# Reading a Mixed Surface: Side Chains Against a DUF551 Domain

Some binding sites offer one kind of chemistry. This one offers several at once. The target is a DUF551 domain-containing protein from Bacteroidales, and the site in question mixes nonpolar side chains (I59, I61, I73, I104), aromatic ones (Y41, W43, Y69, Y71, F91) and charged ones (R86, D89, K103, D106). A binder has to cover the greasy parts with greasy side chains, answer the charges, and still fit closely.

Target sequence: MNNAKIYIESNSVKLSEHSGDYEAVSKYHALKALEMQEQNYAWHDLTVNPDDLPEHREIVIVKMKFDMYHYAIGTYSQIDGKWYLREDDEFYQTDKEVTKWQKIND

The binder is a small protein of 77 residues. Two of its parts face the target: strand 1, near the start of the chain, and helix 2, near the end.

Starting design: STMTADRFEENGNSVVRVTYEKDGKQLVVIASLDKDNKAKASAPDEESEEDAEKIGLSDEELDRVFSMAKDLIKALQ

Modelled complex:
């Protein structure tokens, strides 16, 4: 489920008016949810923030330093600190420098 | 150019949608698994096929987007 949608639903309040009941969210929470949604589609640039890594073995789209025209499917292991790329239906450790990643959005 | 991917369910089946953008124009590819667990990928409609021709993607670029979508639906099982 989308994290921005969950955030909005978790911070909504029910209000009553003479025309019926409705749910509302504050401007603060609405703007925060928009920021979350923008971040869901953002590339995570490891040359800018090398600690901005995906969750352990989360399947993501990656880019490599010297392969700027191609995208690959990869995972990061929080256990050994290494990237794995998908080839022939399996994940193999890579020596390539992964520079950016993007999550698959639910 | 850039690429994004969304995962969702359609009629109880897992589906991946890959959106490839180049020069302000988009190609959208939908991938799913058939009854034999083989990955299938296609454009969602006729307009999407026309858009691919109009943005001038090479056969290699088209093949890459379709292959990525198929690889993703297999990986996300």
């Amino acid at each position: 489920m989308n994290n921005a949608k969950i955030y909005i639903e978790s911070n909504s309040v029910k209000l009553s008016e003479h025309s019926g009941d409705y749910e509302a969210v504050s401007k603060y929470h609405a703007l925060k949810a928009l920021e979350m949604q923008e971040q869901n589609y953002a590339w995570h640039d490891l040359t800018v923030n090398p600690d901005d890594l995906p969750e352990h073995r989360e399947i993501v789209i990656v880019k490599m330093k010297f392969d700027m025209y191609h995208y690959a499917i990869g995972t990061y292991s929080q256990i050994d600190g290494k990237w794995y790329l998908r080839e022939d239906d399996e994940f193999y450790q890579t020596d390539k420098e992964v520079t950016k990643w993007q999550k698959i959005n639910d | 150019s850039t690429m994004t991917a969304d995962r969702f369910e359609e009629n109880g089946n897992s589906v991946v949608r890959v959106t490839y953008e180049k020069d302000g124009k988009q190609l959208v590819v939908i991938a799913s698994l058939d009854k034999d667990n083989k990955a299938k990928a296609s454009a969602p409609d006729e307009e999407s096929e026309e858009d691919a021709e109009k943005i001038g993607l090479s056969d290699e670029e088209l093949d890459r987007v379709f292959s990525m979508a198929k690889d993703l639906i297999k990986a996300l099982q």

Every structure and every effect on binding described here is computed by a prediction model; none has been measured in a laboratory.

Each design below changes one or two binder residues of the incumbent, the best design so far. A replacement is carried forward only if the new design is predicted to be better. Try to answer each question before reading on.

## R7N

R7 sits on the binder's strand 1, with a long, positively charged side chain. What happens if it becomes N, which is shorter and uncharged?

Prediction: the replacement is predicted to be very harmful, and the incumbent stays. In the starting design, R7 forms a salt bridge with the target's D106, while its backbone hydrogen-bonds with the backbone of the target's N105. With N7, the model can no longer place this part of the binder with confidence. A likely reason is charge: N cannot pair with D106 as a positive side chain does.

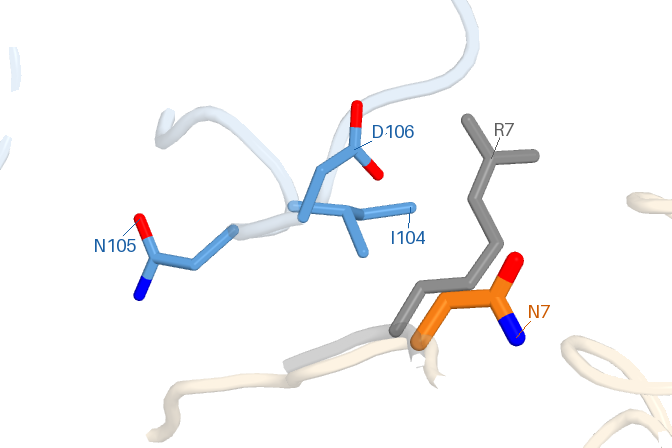
Close-up of R7N near the target's I104, N105 and D106, with the old side chain in gray, the new one in orange and the target's residues in blue. Throughout, dashed lines are the polar contacts of just the one model drawn; the text follows the consensus of the predictions, so the two can differ.

## D6A with R64Y

Two replacements arrive together. On strand 1, the acidic D6 becomes the small A; on helix 2, the charged R64 becomes the aromatic Y. Do they help, hurt or cancel?

Prediction: no real change, so the pair is predicted to be harmless and is not adopted. D6 gives up its hydrogen bond to the target's Y41, and A6 only grazes I104 and N105. Y64, by contrast, rests against the target's Y69, and its side chain hydrogen-bonds to the backbone of Y71, where R64 made only slight contact with Y69 and H70. Some contacts made by the binder's M3, T4 and A5 also disappear. Losses and gains may offset each other, but this design cannot separate them.

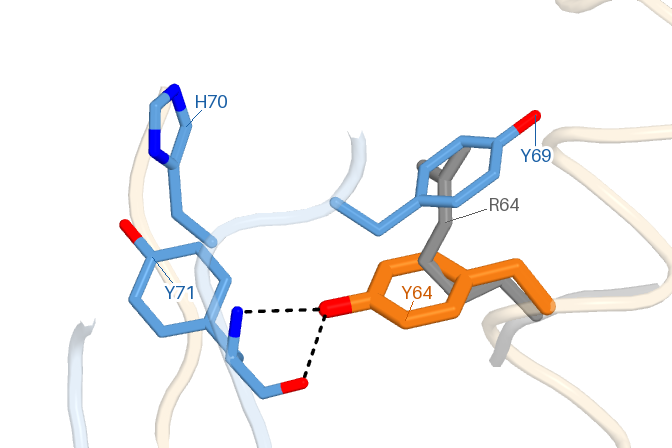
Close-up of R64Y near the target's Y69, H70 and Y71.

## T2S with D6Q

Both changes are on strand 1. T2 becomes S, which keeps a hydroxyl but is smaller, and D6 becomes Q, which is polar but uncharged. Are such mild swaps tolerated?

Prediction: a plain loss, and the incumbent is kept. T2 had a hydrogen bond to the target's W43; S2 merely skims W43 and Y71. D6 had one to the target's Y41; Q6 lies against N105 instead. Backbone hydrogen bonds from the binder's M3 to Q102 and from A5 to N105 vanish too. Fewer polar contacts may account for the loss, though the share owed to each replacement is unknown.

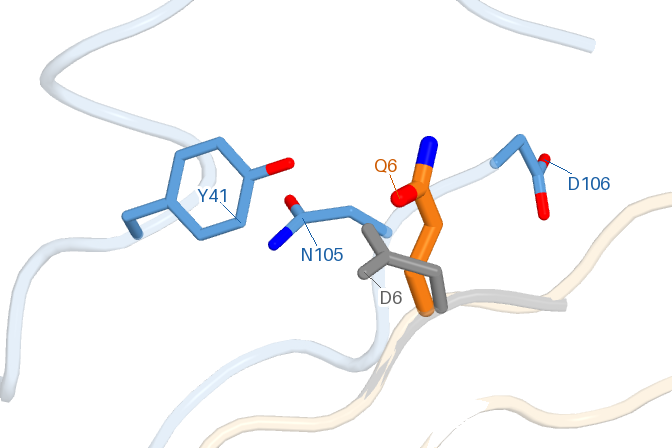
Close-up of D6Q near the target's Y41, N105 and D106.

## A5I

A5 is a small nonpolar residue in the middle of strand 1. Would the larger, greasier I make better use of this spot?

Prediction: the larger side chain is predicted to be harmful, and A5 remains. This is instructive, because the contacts look richer. A5 touches the target's I104; I5 touches both I61 and I104 and keeps its backbone hydrogen bonds to N105. The binder's L72 and L76 pick up contacts as well, while T4 loses its contact with Q102. The contact list does not explain the loss, but one possibility is that I is simply too big for the space.

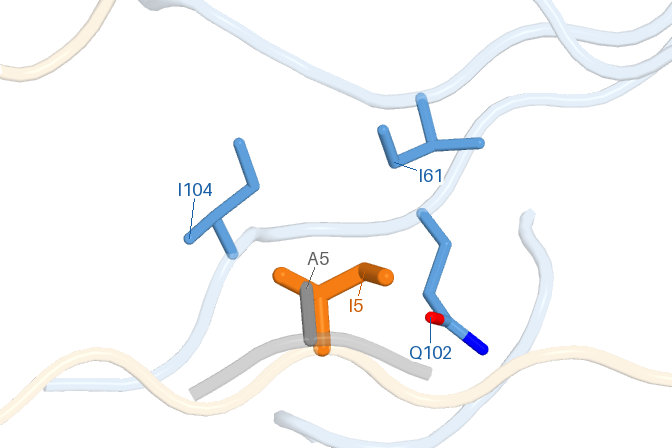
Close-up of A5I near the target's I61, Q102 and I104.

## R64M

Position 64 on helix 2 returns, this time alone. The charged R becomes M, which is flexible and nonpolar. Does that suit the surface it faces?

Prediction: a gain. This replacement is predicted to be helpful, and the design carrying M64 becomes the new incumbent. R64 had only slight contact with the target's Y69 and H70, whereas M64 lies firmly against H70 and Y71. The probable reason is polarity: a nonpolar side chain is better matched than a charged one to the ring of Y71.

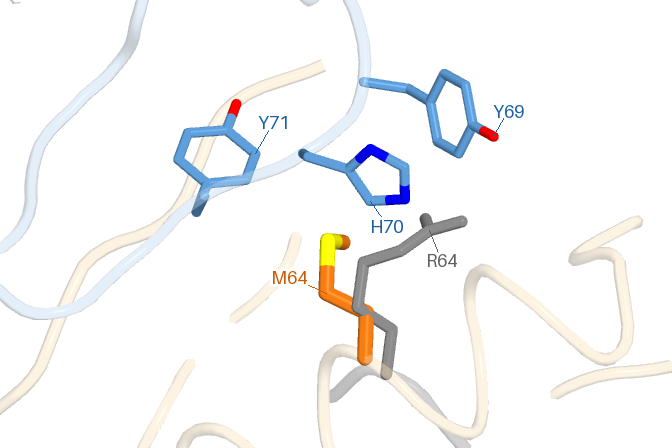
Close-up of R64M near the target's Y69, H70 and Y71.

## M3Q with E60R

On strand 1, the nonpolar M3 becomes the polar Q. On helix 2, the acidic E60 becomes the basic R. Can the interface absorb both?

Prediction: a large loss, so neither change is carried forward. M3 had rested against the target's Y71, with its backbone hydrogen-bonded to Q102. E60 had made only slight contact with H70. Now the model cannot settle on a reliable placement for either new residue. Swapping a greasy side chain for a polar one beside Y71 could be costly, but this design alone does not say which replacement is to blame.

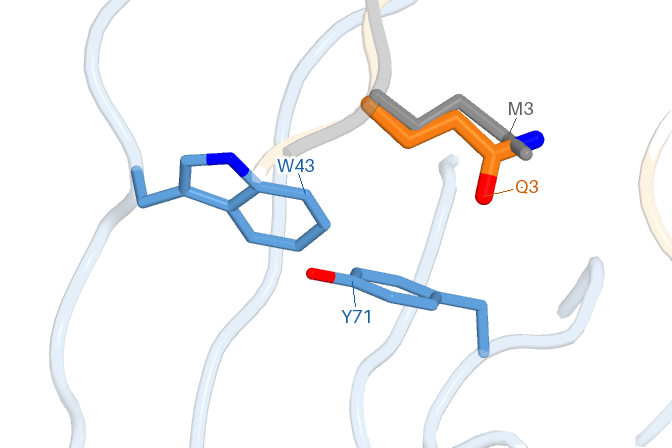
Close-up of M3Q near the target's W43 and Y71.

## S1H

S1 is the first residue of the binder, in a loop. H brings a ring and more reach. Is that an advantage at the end of the chain?

Prediction: about even. The replacement is predicted to be harmless, and the incumbent keeps S1. The backbone hydrogen bond from position 1 to the target's Y71 survives, and H1 adds a side-chain hydrogen bond to Y71 and contact with Y69 and Y71. Why these extras bring no predicted gain is not visible in the contacts.

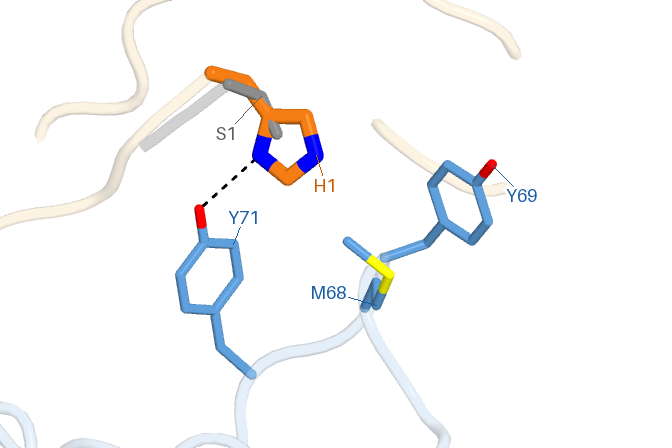
Close-up of S1H near the target's M68, Y69 and Y71.

## A75F

A75 sits near the end of helix 2 and is small. What does a large aromatic F do in its place?

Prediction: the change is predicted to be severely harmful, and A75 stays. On paper F75 does more: A75 touches only the target's R86, while F75 reaches I59, R86 and F91. The binder's Y20 also gains contact with the target's Y71. Yet the binder's L76 loses its contact with I59. The likeliest reading is one of size, with the bulky ring taking room that its neighbor had used.

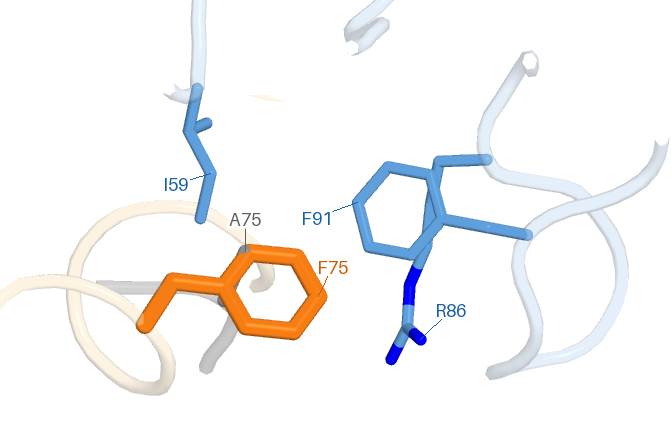
Close-up of A75F near the target's I59, R86 and F91.

## L76Y

Next door on helix 2, L76 is nonpolar and medium-sized. Y is larger, aromatic and carries a hydroxyl. Does it fill the site better?

Prediction: a plain loss, leaving L76 in place. L76 rests against the target's I59; Y76 touches both I59 and I104, and the binder's K74 gains contact with D89. Nothing in these contacts accounts for the harm. Perhaps the larger, more polar side chain is a poorer match for the nonpolar I59.

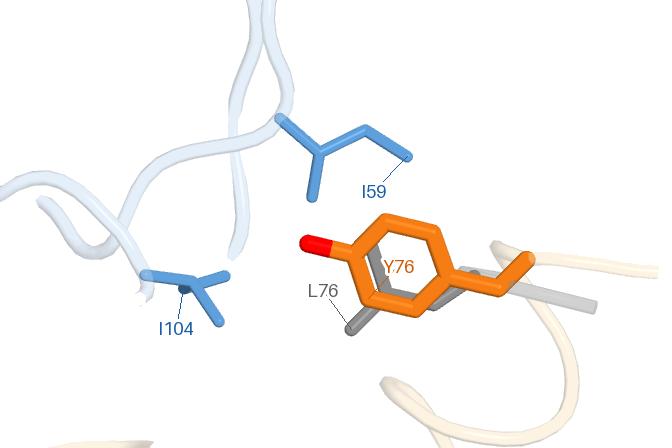
Close-up of L76Y near the target's I59 and I104.

## E60R

E60 on helix 2 is now changed to R by itself, reversing its charge. How much does this position matter?

Prediction: next to nothing changes, and the incumbent stands. E60 made only slight contact with the target's H70, and R60 has no lasting contact at all, so there was little to lose. The result also clarifies an earlier one. M3Q with E60R brought a large predicted loss against this same incumbent; since E60R alone is predicted to be harmless, the harm there points to M3Q.

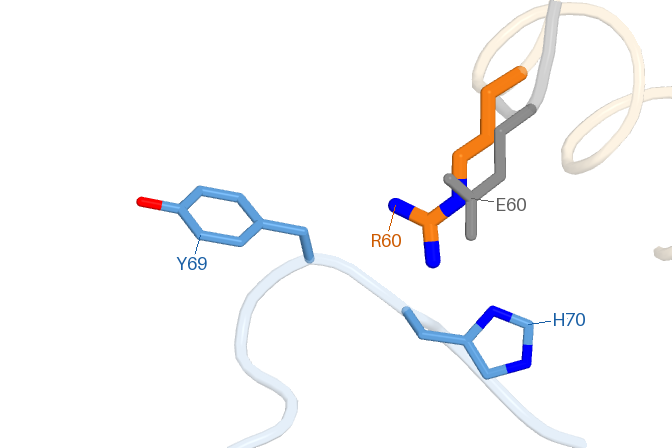
Close-up of E60R near the target's Y69 and H70.

## E60Q

The same residue now becomes Q, similar in size to E but without the charge. Does removing the charge behave differently from reversing it?

Prediction: no, this too is predicted to be harmless, and E60 is retained. The slight contact with the target's H70 again disappears without visible cost. Position 60 seems to sit at the edge of the interface, where the charge of the side chain has little influence.

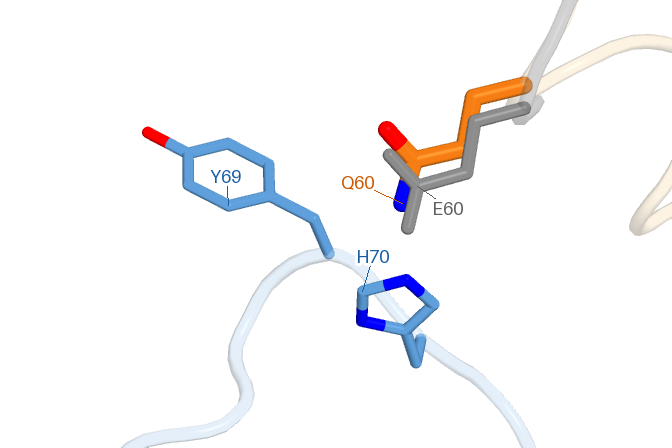
Close-up of E60Q near the target's Y69 and H70.

## R7F with Y20I

R7 on strand 1 becomes the aromatic F, and Y20 on the binder's strand 2 becomes the nonpolar I. Can a greasy side chain stand in for R7?

Prediction: a heavy loss, and the incumbent is unchanged. R7 had its salt bridge with the target's D106 and its backbone pairing with N105; Y20 had only light contact with Y71. Neither new residue is placed reliably by the model. The Y20I share is unknown, but R7N alone was also predicted to be very harmful. Both replacements at position 7 remove the positive charge facing D106, which may be the common cause.

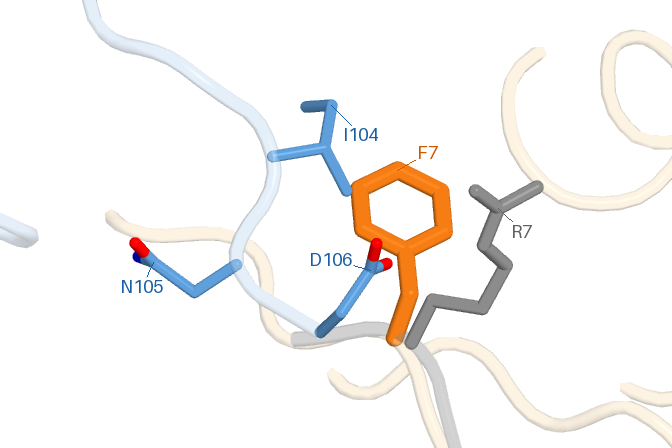
Close-up of R7F, laid onto the earlier design's pose, near the target's I104, N105 and D106.

## L76E

L76 is tested again, this time with the acidic E. What does a negative charge do here?

Prediction: it is predicted to be very harmful, more so than Y was, and L76 stays. The contact between L76 and the target's I59 has no dependable successor, because the model loses confidence in where E76 lies. Charge offers a simple explanation: a charged side chain gains nothing from a nonpolar neighbor such as I59.

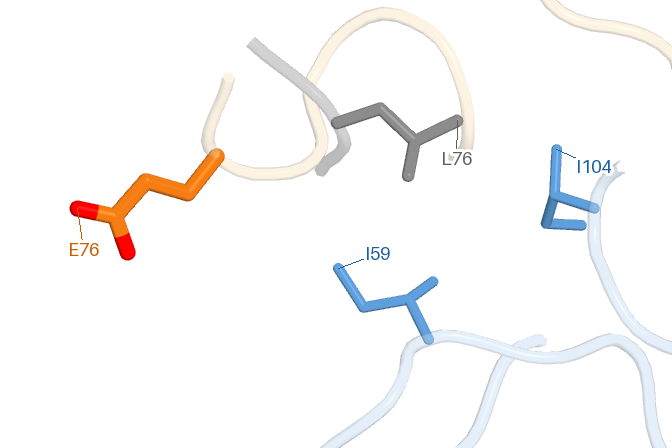
Close-up of L76E, laid onto the earlier design's pose, near the target's I59 and I104.

## A5K

Back on strand 1, A5 becomes K, which is long and positively charged. Does position 5 accept it?

Prediction: a large loss, and A5 is kept once more. A5 touched the target's I104 and paired through its backbone with N105; with K5, the model gives no trustworthy placement. I was also predicted to be harmful here, though less so. Excess size could explain both results, with the charge of K near nonpolar I104 adding to the problem.

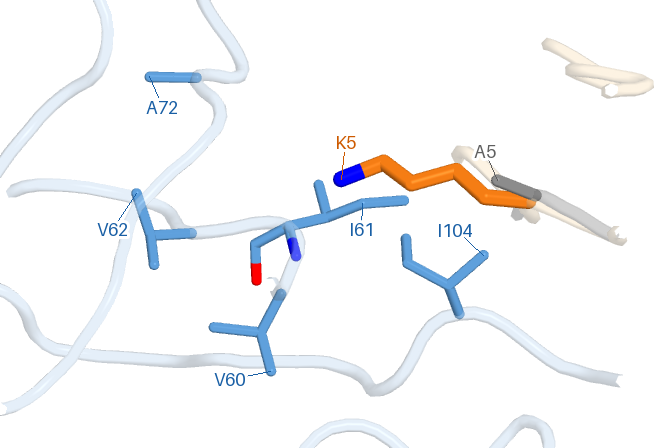
Close-up of A5K, laid onto the earlier design's pose, near the target's V60, I61, V62, A72 and I104.

## E60L with M64Y

Two helix 2 residues change: E60 becomes the nonpolar L, and the incumbent's M64 becomes the aromatic Y. Is more greasy and aromatic surface better?

Prediction: the pair is predicted to be harmful, and M64 and E60 both remain. L60 has only slight contact with the target's Y69. Y64 looks well placed, resting against Y69 and Y71 with a side-chain hydrogen bond to the backbone of Y71. The backbone of the binder's T2 gains a hydrogen bond to Y71, but that of M3 loses its bond to Q102. That lost bond may contribute; which replacement causes the harm is not settled here.

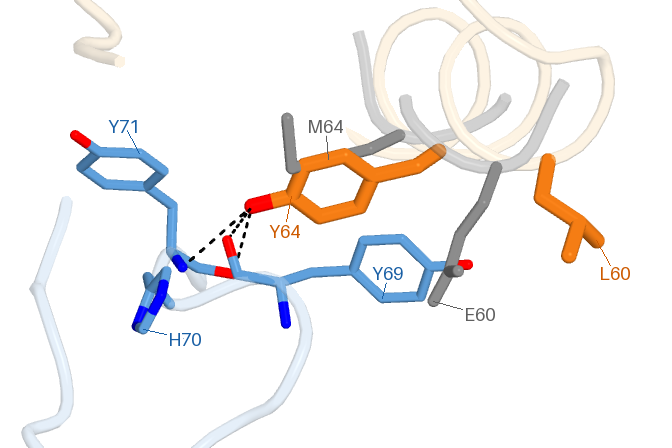
Close-up of M64Y and E60L near the target's Y69, H70 and Y71.

## T4R with M68F

T4 on strand 1 becomes the long, charged R, and M68 on helix 2 becomes the aromatic F. What does this combination do?

Prediction: a gain. The pair is predicted to be helpful, and both replacements enter the new incumbent. M68 lay against the target's Y71, A72 and I73; F68 keeps all three and adds I61. R4 still touches Y41 but gives up T4's contact with Q102. Elsewhere, T2 gains a backbone hydrogen bond to Y71 and A5 loses one of its two to N105. The broad nonpolar ring of F68 may well help, but the two changes were never tested apart.

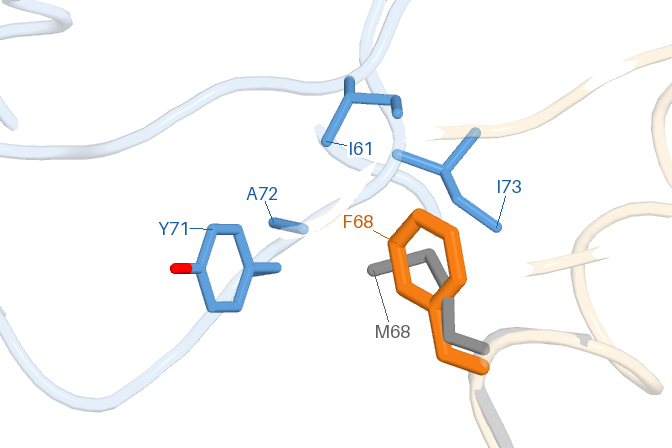
Close-up of M68F near the target's I61, Y71, A72 and I73.

## M3H with D71Y

M3 on strand 1 becomes H, a polar ring. D71 on helix 2, a negative residue lying near the target's negative D89, becomes the uncharged Y. Does relieving that like charge pay off?

Prediction: the pair is predicted to be very harmful, and the incumbent survives. M3 had its contact with the target's Y71 and its backbone hydrogen bond to Q102; neither H3 nor Y71 of the binder is now placed with confidence. M3Q also appeared very harmful, so losing the nonpolar M is a plausible cause. The effect of D71Y by itself remains unknown.

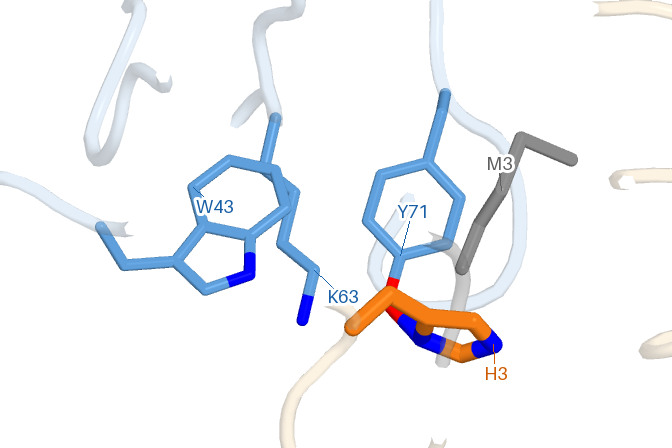
Close-up of M3H near the target's W43, K63 and Y71.

## M64Y

M64 becomes Y again, now alone and in the newer incumbent. Is the aromatic side chain as good as M?

Prediction: roughly equal. The change is predicted to be harmless and is not adopted. M64 rests against the target's Y71; Y64 rests against H70 and makes a side-chain hydrogen bond to the backbone of Y71. Either kind of contact seems to serve. This also casts some suspicion on E60L in the earlier pair, though the incumbent has changed since then.

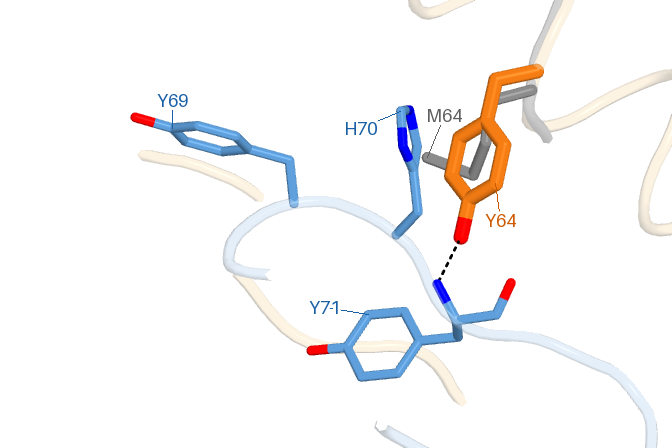
Close-up of M64Y near the target's Y69, H70 and Y71.

## L72V

L72 on helix 2 becomes V, also nonpolar but a little smaller. Does such a small trim matter?

Prediction: it does, as a plain predicted loss, and L72 stays. V72 still touches the target's I73 and I104, just as L72 did. Other binder residues even gain: D6 a hydrogen bond to N105, R7 a salt bridge with D106, and M64 contact with H70. The contacts therefore do not explain the result, although the smaller V may simply cover less nonpolar surface.

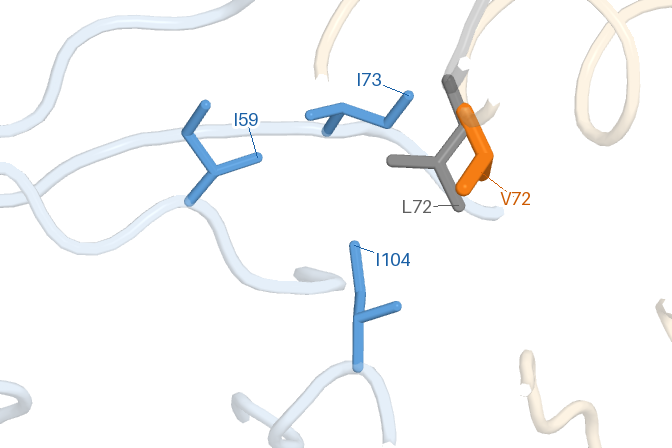
Close-up of L72V near the target's I59, I73 and I104.

## The overall best

The best design is the last incumbent, which differs from the start by R64M, T4R and M68F. It is predicted to be far better than the starting design, and its interface is modelled with confidence.

Final design: STMRADRFEENGNSVVRVTYEKDGKQLVVIASLDKDNKAKASAPDEESEEDAEKIGLSDEELDMVFSFAKDLIKALQ

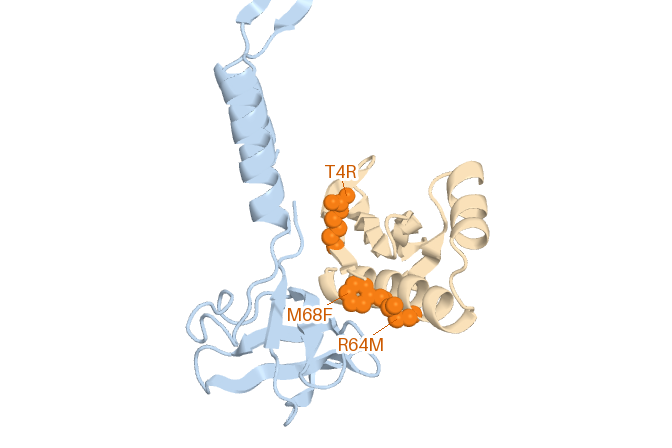
The whole final complex, with the target in pale blue, the binder in pale orange and the side chains that differ from the start as orange spheres.

## What this target wants from a binder

The predictions favor a nonpolar core on helix 2. Position 72 wants L, since even V is predicted to cost something. Position 76 also wants L against the target's I59; Y is predicted to be harmful and E much more so. Position 68 appears to suit F against I61, Y71, A72 and I73, with the caution that it came together with T4R. Position 64 favors M over R, and Y does about as well as M.

Strand 1 needs M at position 3, beside the target's Y71; polar Q and H both go with large predicted losses. Position 7 favors R. Its charge suits D106, but the final model shows only the backbone pairing with N105, so the charge explanation stays tentative.

Small side chains matter where space seems short. Positions 5 and 75 favor A, and larger replacements there are predicted to be harmful even when they touch more of the target. Extra contact is not the same as a better fit.

The edges are more forgiving. Position 1 accepts S or H, and position 60 accepts E, R or Q, while L there was tried only alongside M64Y. Positions 2 and 6 stay unresolved because their replacements always came in pairs. So does D71, whose negative charge still lies near the target's D89.

Above all, the predictions advise against putting polar or charged side chains on the nonpolar core, and against filling tight places with bulk.